# Design review: an antibody Fv against UPF0102 protein ELI_05985

Target, ELI_05985 from Erythrobacter litoralis: MKRQIAERSGRDGERRAALWLRAKGWSILAQRVKTPRGEIDLVAKRGKLVAFVEVKWRKTRAELDHAIDEYRLSRVAAAAEAIAHDYAQDGEDYRIDVILLAPGSFPRHIANAWQP

Starting Fv, with heavy (HC) and light (LC) chains each numbered sequentially: VH: QVQLVESGGGVVRPGRSLRLSCAASGFTFSSKQMNWVRQAPGKGLEWVAYILNPEVFIYYRDSVKGRFTISRDDSKNTLYLQMNSLRTEDTAVYYCARELFQVSPSGLEYDPMDVWGLGTTVTVSS VL: DIVMTQSPLSLSVTPGEPASISCRSSQSLLDGYGNNYLDWYLQKPGHSPQLLIYLNSNRFSGVPDRFSGSGSGTEYTLKISRVEAEDVGVYYCMQARYNPPTFGQGTKLEIK

Structure prediction before any mutation:
């Protein structure tokens, strides 16, 4: 029997990231949000802070070293800008975060990963 | 004052079981990542287990997998280590340790072990 | 498992003089984003460990500024600019990049 681990691990990665954020005190407002400027993996809130979260899953910890690139983050940022008012009310901030996942490794959360 | 106090250590024969407890006070326990770290007599530190969420985020060192179970009861502010099939090489002082969130200059959210308990001694001998 | 090797394993220092402790890892602890996953702990005689430095160079709250960490990749150094009597104990480096987290074998610092 051949298992399609890579495809399922990608969706399992988003679920696992949401559980991580909840355990760390975040509320998950939305998942896999389509916008005119692209898709956002997770939208999370803690206090007055909204994070638009890009989830990266790789088979090994070493492969995560190159999982983030500026082009992809710029697209996530554009998508977040298009919908920010739906999630971040007056007096609330938002930022773009990345969560890095690999099997058997602790999740890594990079806050404020997009800084133009 | 933040405090962690371990209990449940003792002297047992190989193959027996012990349950360690770590009572937490002075902080919000339910959202904290917790660890067990052990130190054999006259030896260095050895990480044993980690828990954040009992259903998803539990990790063990290979030598204890299948024998030890880390768990927590957030209503009692208590961390546990169930140790089954104990071996002489499990003899150590066992510390529980809290992780507390820090942010690096690069934005990495990182939780080092900032508070350690007093330790409880487990001796496994014939 | 990642092997952490400390050097020296023991040193005696005259109070007021500097001390330097090295830690080498069997694999790089530097990720692709500039983070070095190495922490330093001190275990004073008869006590549990205490955190000194996290992520190589960040001094934990309450740790005197005479302690500093430097290095990158596979080579790391803890420096104490002026050793004091209260600094006696065993110093451990720990890597947190890979599971399981692993410690060096320890460096005992004593006053000469």
């Amino acid at each position: 029997m051949k298992r399609q681990i890579a495809e399922r691990s990608g969706r399992d990665g988003e679920r696992r990231a949401a559980l991580w954020l909840r355990a760390k005190g975040w509320s998950i407002l939305a998942q896999r949000v389509k916008t005119p400027r692209g898709e956002i993996d997770l939208v999370a809130k803690r206090g007055k802070l909204v994070a638009f979260v890009e989830v990266k899953w790789r088979k090994t910890r070493a492969e995560l070293d190159h999982a983030i690139d500026e082009y992809r983050l710029s697209r996530v940022a554009a998508a977040a800008e298009a919908i920010a008012h739906d999630y971040a009310q007056d007096g609330e901030d938002y930022r773009i975060d990345v969560i890095l996942l690999a099997p058997g490794s602790f999740p890594r959360h990079i806050a404020n990963a997009w800084q133009p | 004052q933040v405090q962690l106090v371990e209990s449940g250590g003792g002297v047992v024969r190989p193959g027996r079981s012990l349950r360690l407890s770590c009572a937490a006070s002075g902080f919000t326990f339910s959202s904290k990542q917790m660890n067990w770290v052990r130190q054999a007599p006259g030896k260095g530190l050895e990480w044993v287990a980690y828990i954040l969420n009992p259903e998803v985020f539990i990790y063990y060192r290979d030598s204890v997998k299948g024998r030890f179970t880390i768990s927590r009861d957030d209503s009692k502010n208590t961390l546990y280590l169930q140790m089954n099939s104990l071996r002489t090489e499990d003899t150590a002082v066992y510390y529980c340790a809290r992780e507390l969130f820090q942010v690096s200059p690069s934005g990495l959210e990182y939780d080092p072990m900032d508070v350690w308990g007093l330790g409880t001694t487990v001796t496994v001998s014939s | 498992d990642i092997v952490m090797t400390q050097s020296p394993l023991s040193l005696s220092v005259t109070p007021g003089e500097p001390a330097s402790i090295s830690c080498r890892s069997s694999q790089s602890l530097l990720d692709g984003y500039g983070n070095n996953y190495l922490d330093w702990y001190l275990q004073k005689p008869g006590h549990s460990p205490q955190l000194l430095i996290y992520l190589n160079s960040n001094r934990f709250s309450g740790v005197p500024d005479r302690f500093s960490g430097s290095g990158s990749g596979t080579e790391y150094t803890l420096k104490i600019s002026r050793v004091e009597a209260e600094d006696v104990g065993v110093y451990y480096c720990m890597q947190a990049r890979y599971n399981p987290p692993t410690f060096g074998q320890g460096t005992k610092l004593e006053i000469k």

All structures and binding outcomes here were computed predictions, not measurements.

## Trial 1

LC p.Asp31Ser, p.Gly32Phe, p.Tyr33Ile and p.Arg97Gly replaced four residues around target Asp65, including its salt-bridge partner, LC Arg97. Per the model, affinity probably fell sharply, and the start remained the working design. No reliable pose emerged, so the cause could not be traced.

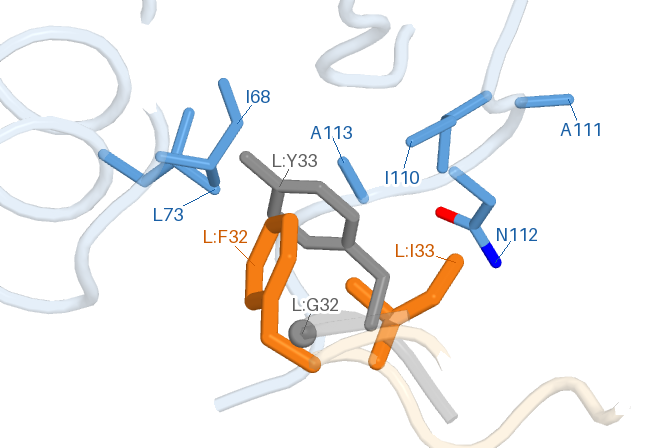
LC p.Tyr33Ile and p.Gly32Phe near target Ile68 and Ile110, with the old binder overlaid on the new pose (old side chains gray, new orange, target blue). Throughout, dashed lines are the polar contacts of just the one model drawn; the discussion ignores those that don't recur across predictions.

## Trial 2

HC p.Glu109Tyr replaced the salt-bridge partner of target Arg95, and LC p.Tyr98Glu a ring against target Arg61. The pair left predicted binding about equal and was not kept. HC Tyr109 hydrogen-bonded to Arg95 while LC Glu98 paired with Arg61, perhaps trading one salt bridge for another.

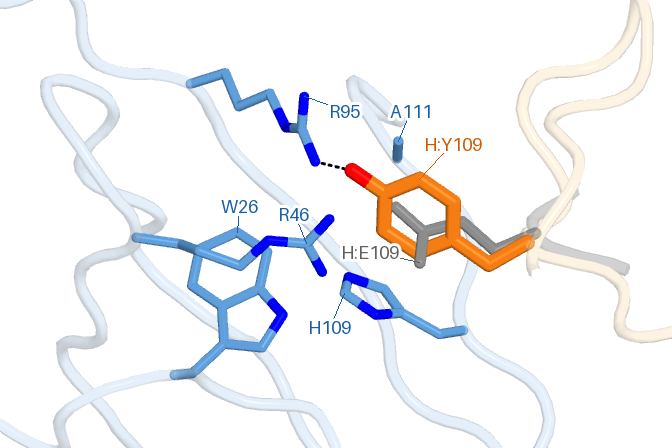
HC p.Glu109Tyr with target Arg95, His109 and Ala111.

## Trial 3

HC p.Leu52Ile altered a residue against target Trp20, Ala23 and Lys24, and LC p.Tyr37Phe one against target Arg108. Affinity was expected to stay put, and neither was retained. Both replacements kept those contacts, suggesting that the branching and the hydroxyl mattered little.

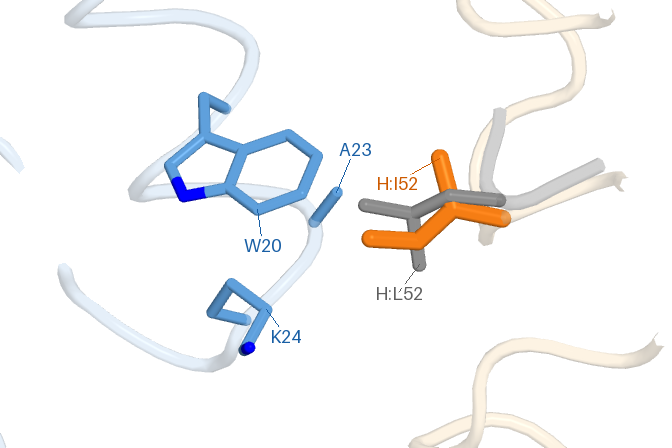
HC p.Leu52Ile with target Trp20, Ala23 and Lys24.

## Trial 4

LC p.Gly32Ser replaced a glycine whose backbone bonded to target Asp65. LC p.Tyr33Phe replaced a tyrosine hydrogen-bonded to the target backbone at Leu64, Ala67 and Ile68. Built into the working design, they loosened predicted binding and were dropped. LC Ser32 still reached Asp65, but LC Phe33 offered only hydrophobic packing, so the missing hydroxyl was a plausible cause.

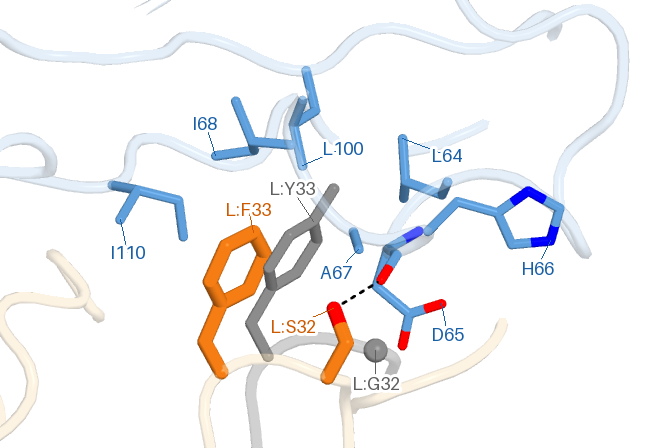
LC p.Tyr33Phe and p.Gly32Ser with target Leu64, Asp65 and Ile68.

## Trial 5

HC p.Phe101Glu changed a residue without a lasting contact, while HC p.Glu109Tyr again replaced the partner of target Arg95. The model indicated a large boost in affinity, and this became the working design. HC Glu101 formed a salt bridge with target Arg46, and HC Tyr109 hydrogen-bonded to Arg95. Given trial 2, the new bridge was the likelier contributor, though it was never tested alone.

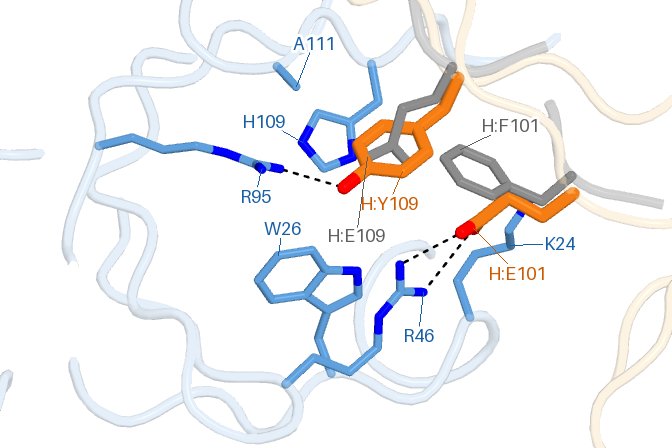
HC p.Glu109Tyr and p.Phe101Glu with target Arg46 and Arg95.

## Trial 6

HC p.Pro54Trp, p.Val56Asn and p.Phe57Ile came with LC p.Asp31Tyr. HC Phe57 had rested on target Arg16, Leu19 and Trp20, while the others only grazed the target. The set left a far weaker predicted binder and was discarded. The pose shifted, HC Ile57 kept only Leu19, and HC Tyr59 lost target Arg16 and Phe106. New packing by the two added aromatics apparently could not compensate.

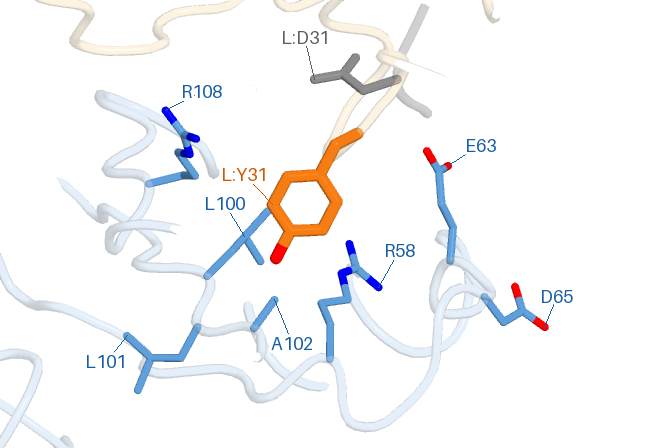
LC p.Asp31Tyr with target Arg58, Leu100 and Arg108.

## Trial 7

LC p.Gly32Ser and p.Arg97Ser altered two partners of target Asp65. With these changes, affinity was expected to decrease, and neither was kept. LC Ser32 bonded to Asp65 and LC Ser97 to target Arg61, but losing the salt bridge and several LC Tyr33 contacts probably cost more.

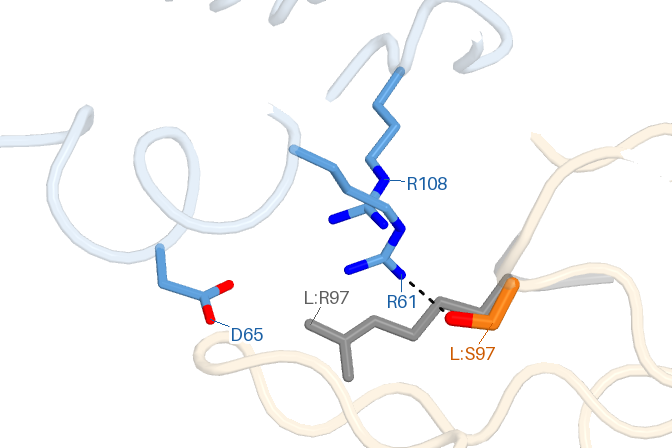
LC p.Arg97Ser with target Arg61 and Asp65.

## Trial 8

HC p.Gln33Ala shortened a residue against target Lys24, and HC p.Leu108Tyr enlarged one skimming target Arg108 through Ile110. In the working design, they loosened modeled binding and were set aside. HC Tyr108 lay against Ile110, HC Ala33 made no lasting contact, and LC Tyr33 lost its bond to target Ile68. The added bulk may have disturbed that tyrosine.

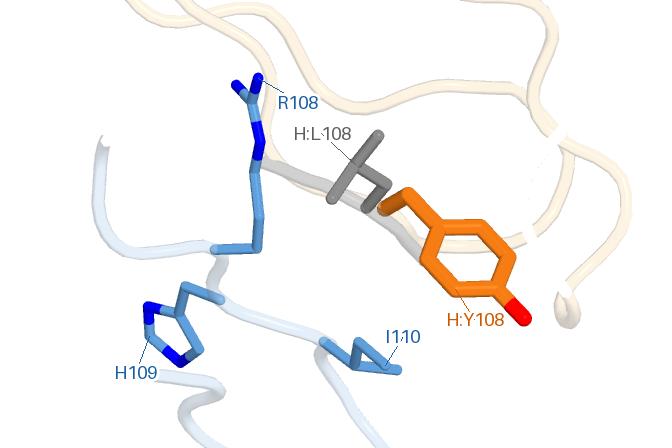
HC p.Leu108Tyr with target Arg108, His109 and Ile110.

## Trial 9

HC p.Gln33Glu changed the neighbor of target Lys24, and LC p.Arg97Gln the salt-bridge partner of target Asp65. Per the model, they probably lowered affinity, so the working design stood. HC Glu33 paired with Lys24, and LC Gln97 bonded to target Arg61 and Arg108. These gains seemingly failed to offset contacts lost at target Leu64 and Asp65.

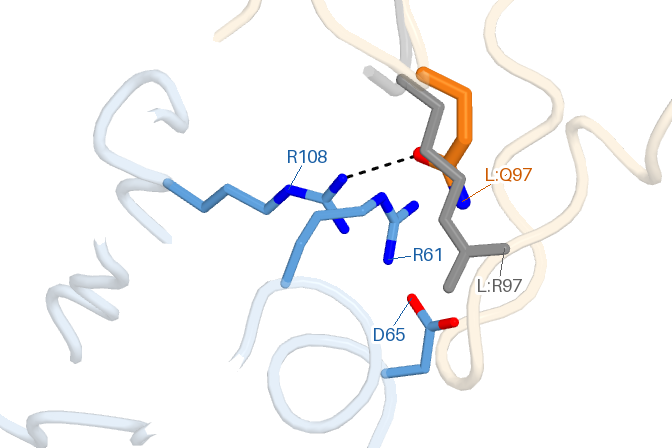
LC p.Arg97Gln with target Arg61, Asp65 and Arg108.

## Trial 10

HC p.Val103Leu lengthened a residue with no consistent contact, and LC p.Tyr37Phe trimmed the ring against target Arg108. The pair made a stronger predicted binder, which became the working design. HC Leu103 brushed target Ala111, LC Phe37 stayed on Arg108, and LC Pro101 regained target Phe106. These small differences did not clearly explain the gain.

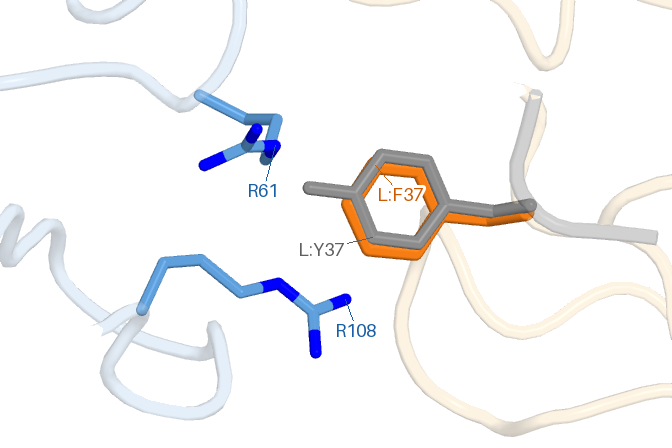
LC p.Tyr37Phe with target Arg61 and Arg108.

## Trial 11

HC p.Leu52Ile and LC p.Tyr98Glu revisited residues against the target's Trp20 helix and Arg61, respectively. Predicted affinity stayed about level, and neither was carried forward. HC Ile52 kept its packing and LC Glu98 added a salt bridge to Arg61, perhaps offset by contacts lost from HC Tyr59 and HC Glu101.

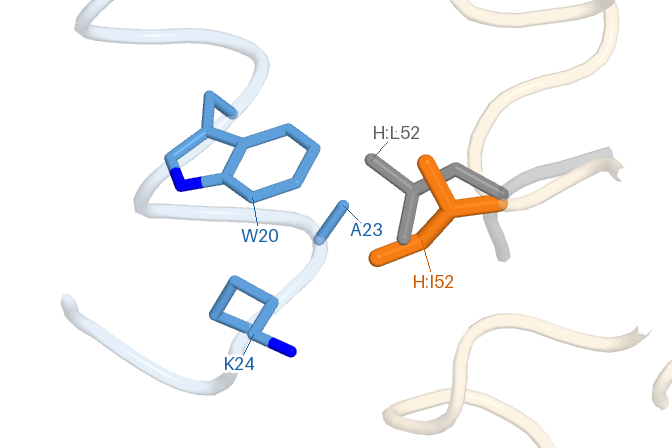
HC p.Leu52Ile with target Trp20, Ala23 and Lys24.

## Trial 12

HC p.Val56Glu changed a residue then lacking steady contact, and LC p.Tyr33Leu replaced the ring among target Leu64, Asp65, Ile68, Leu100 and Ile110. Together they loosened predicted binding and were dropped. HC Glu56 paired with target Arg16, but LC Leu33 reached only Ile68 and Ile110. Losing the tyrosine's bonds to the target backbone probably dominated.

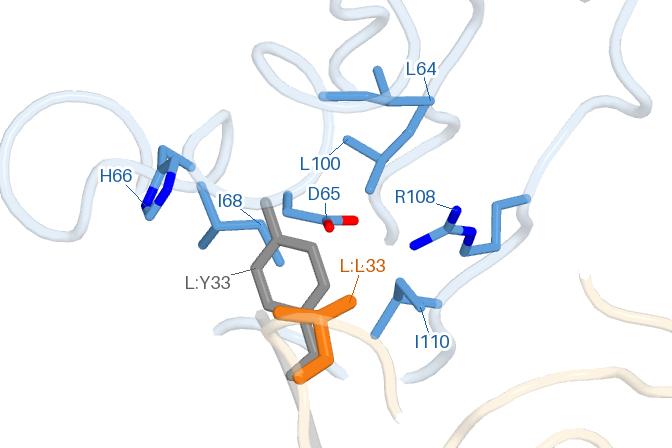
LC p.Tyr33Leu with target Leu64, Ile68 and Ile110.

## Trial 13

HC p.Ile58Arg, p.Tyr110Gln and p.Asp111Trp accompanied LC p.Gly32Lys. In order, the old residues had bonded to target Gln4, grazed Arg108, paired with Lys24 and bonded to Asp65. The model pointed to much lower affinity, and the set was discarded. Without a dependable pose, a lost salt bridge and crowding were only possible explanations.

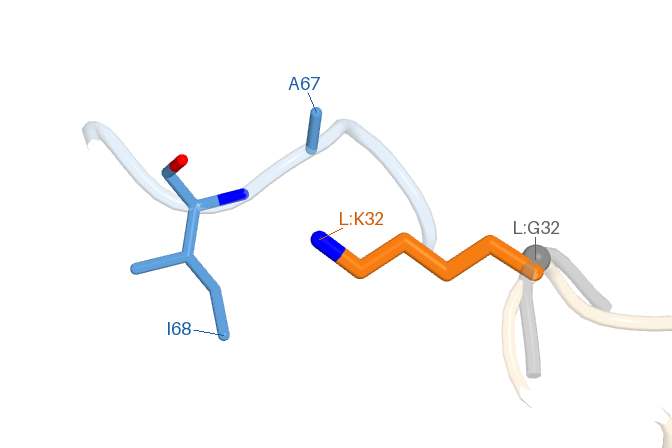
LC p.Gly32Lys near target Ala67 and Ile68, with the old binder overlaid on the new pose.

## Trial 14

HC p.Leu108Gln and LC p.Phe37Trp changed residues that respectively skimmed and leaned on target Arg108. They left an about equally good predicted binder and were not kept. HC Gln108 bonded to the backbone of target His109, and LC Trp37 stayed on Arg108, which apparently accepted various aromatic rings.

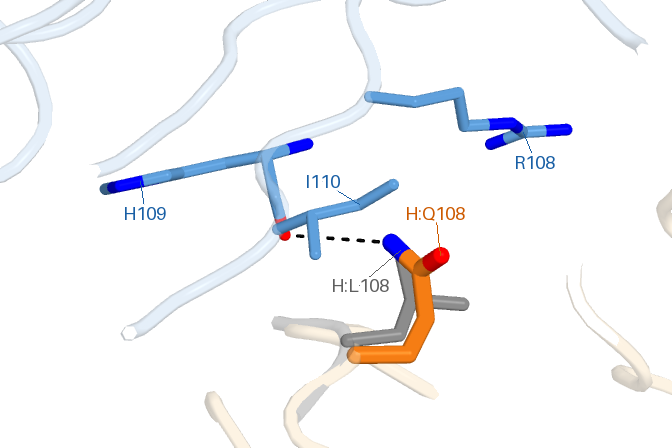
HC p.Leu108Gln with target Arg108, His109 and Ile110.

## Trial 15

HC p.Tyr109Glu reverted the partner of target Arg95, and LC p.Tyr33Phe removed the hydroxyl beside the target's Leu64 to Ile68 backbone. Affinity was expected to decrease steeply, and both were rejected. HC Glu109 regained its salt bridge, but LC Phe33 made no hydrogen bonds. That echoed trial 4, although the reversion may also have contributed.

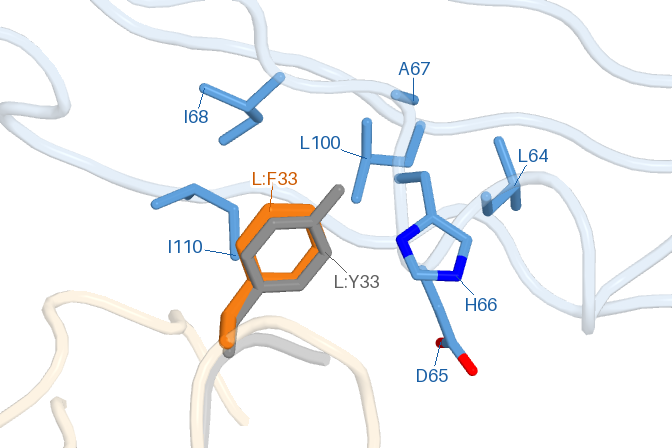
LC p.Tyr33Phe with target Leu64, Asp65, Ala67 and Ile68.

## Trial 16

HC p.Ser31Thr, p.Gln33Gly and p.Leu52Ile altered residues along target Trp20 to Lys24, while LC p.Tyr98Glu replaced the ring on target Arg61. They tightened predicted binding slightly, and all four entered the working design. HC Thr31 grazed target Ala23 to Gly25, HC Gly33 and Ile52 lost touch with Lys24, and LC Glu98 paired with Arg61. Since trial 11 was neutral, the HC 31 and 33 changes may have tipped the balance.

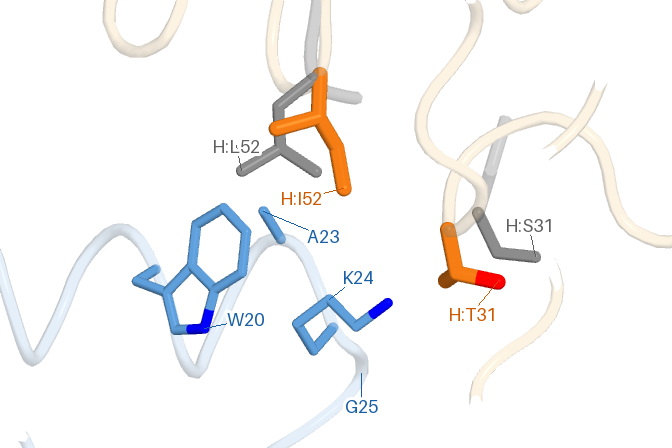
HC p.Leu52Ile and p.Ser31Thr with target Trp20, Ala23 and Lys24.

## Trial 17

HC p.Ile52Leu, against target Trp20 and Ala23, joined LC p.Gly32Ser, p.Arg97Tyr and p.Glu98Gln, which replaced partners of target Asp65 and Arg61. Per the model, affinity probably fell, and the working design stood. HC Leu52 regained target Lys24 and LC Tyr97 hydrogen-bonded to Asp65. However, the salt bridges to Asp65 and Arg61 disappeared, plausibly explaining the decline.

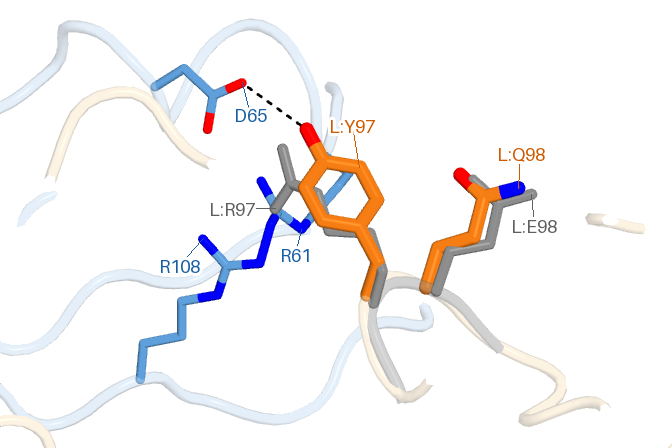
LC p.Arg97Tyr and p.Glu98Gln with target Arg61 and Asp65.

## What the predictions favored

The best design came from trial 16, with predicted binding far above the start. It carried HC p.Ser31Thr, p.Gln33Gly, p.Leu52Ile, p.Phe101Glu, p.Val103Leu and p.Glu109Tyr, plus LC p.Tyr37Phe and p.Tyr98Glu.

Final sequence: VH: QVQLVESGGGVVRPGRSLRLSCAASGFTFSTKGMNWVRQAPGKGLEWVAYIINPEVFIYYRDSVKGRFTISRDDSKNTLYLQMNSLRTEDTAVYYCARELEQLSPSGLYYDPMDVWGLGTTVTVSS VL: DIVMTQSPLSLSVTPGEPASISCRSSQSLLDGYGNNFLDWYLQKPGHSPQLLIYLNSNRFSGVPDRFSGSGSGTEYTLKISRVEAEDVGVYYCMQARENPPTFGQGTKLEIK

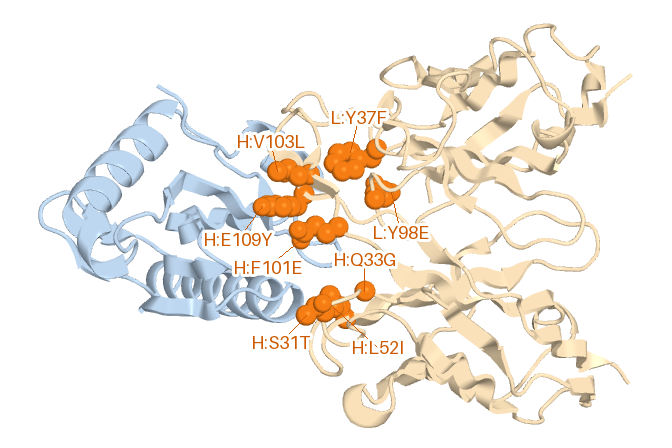
The final complex, with the target pale blue, the binder pale orange and side chains differing from the start as orange spheres.

The predictions favored tyrosine at LC 33, where it combined hydrophobic packing with hydrogen bonds to the target backbone. Nearby, they favored glycine at LC 32 and arginine at LC 97, both engaging target Asp65. Every variant that altered one of these three fared worse, though none was a single change.

Basic target residues suited acidic partners: HC Glu101 for Arg46, HC Asp111 for Lys24 and, less decisively, LC Glu98 for Arg61. HC Gly107 and Tyr109 paired backbone to backbone with target Ala111 and His109. Aromatic HC Tyr50, Phe57 and Tyr59 covered target Leu19, Trp20 and Phe106. HC 52 accepted leucine or isoleucine, and LC 37 tolerated all three aromatics tried.

The predictions disfavored sets that combined bulky substitutions with the removal of established contacts. They also argued against giving up the network around target Asp65 for a salt bridge elsewhere.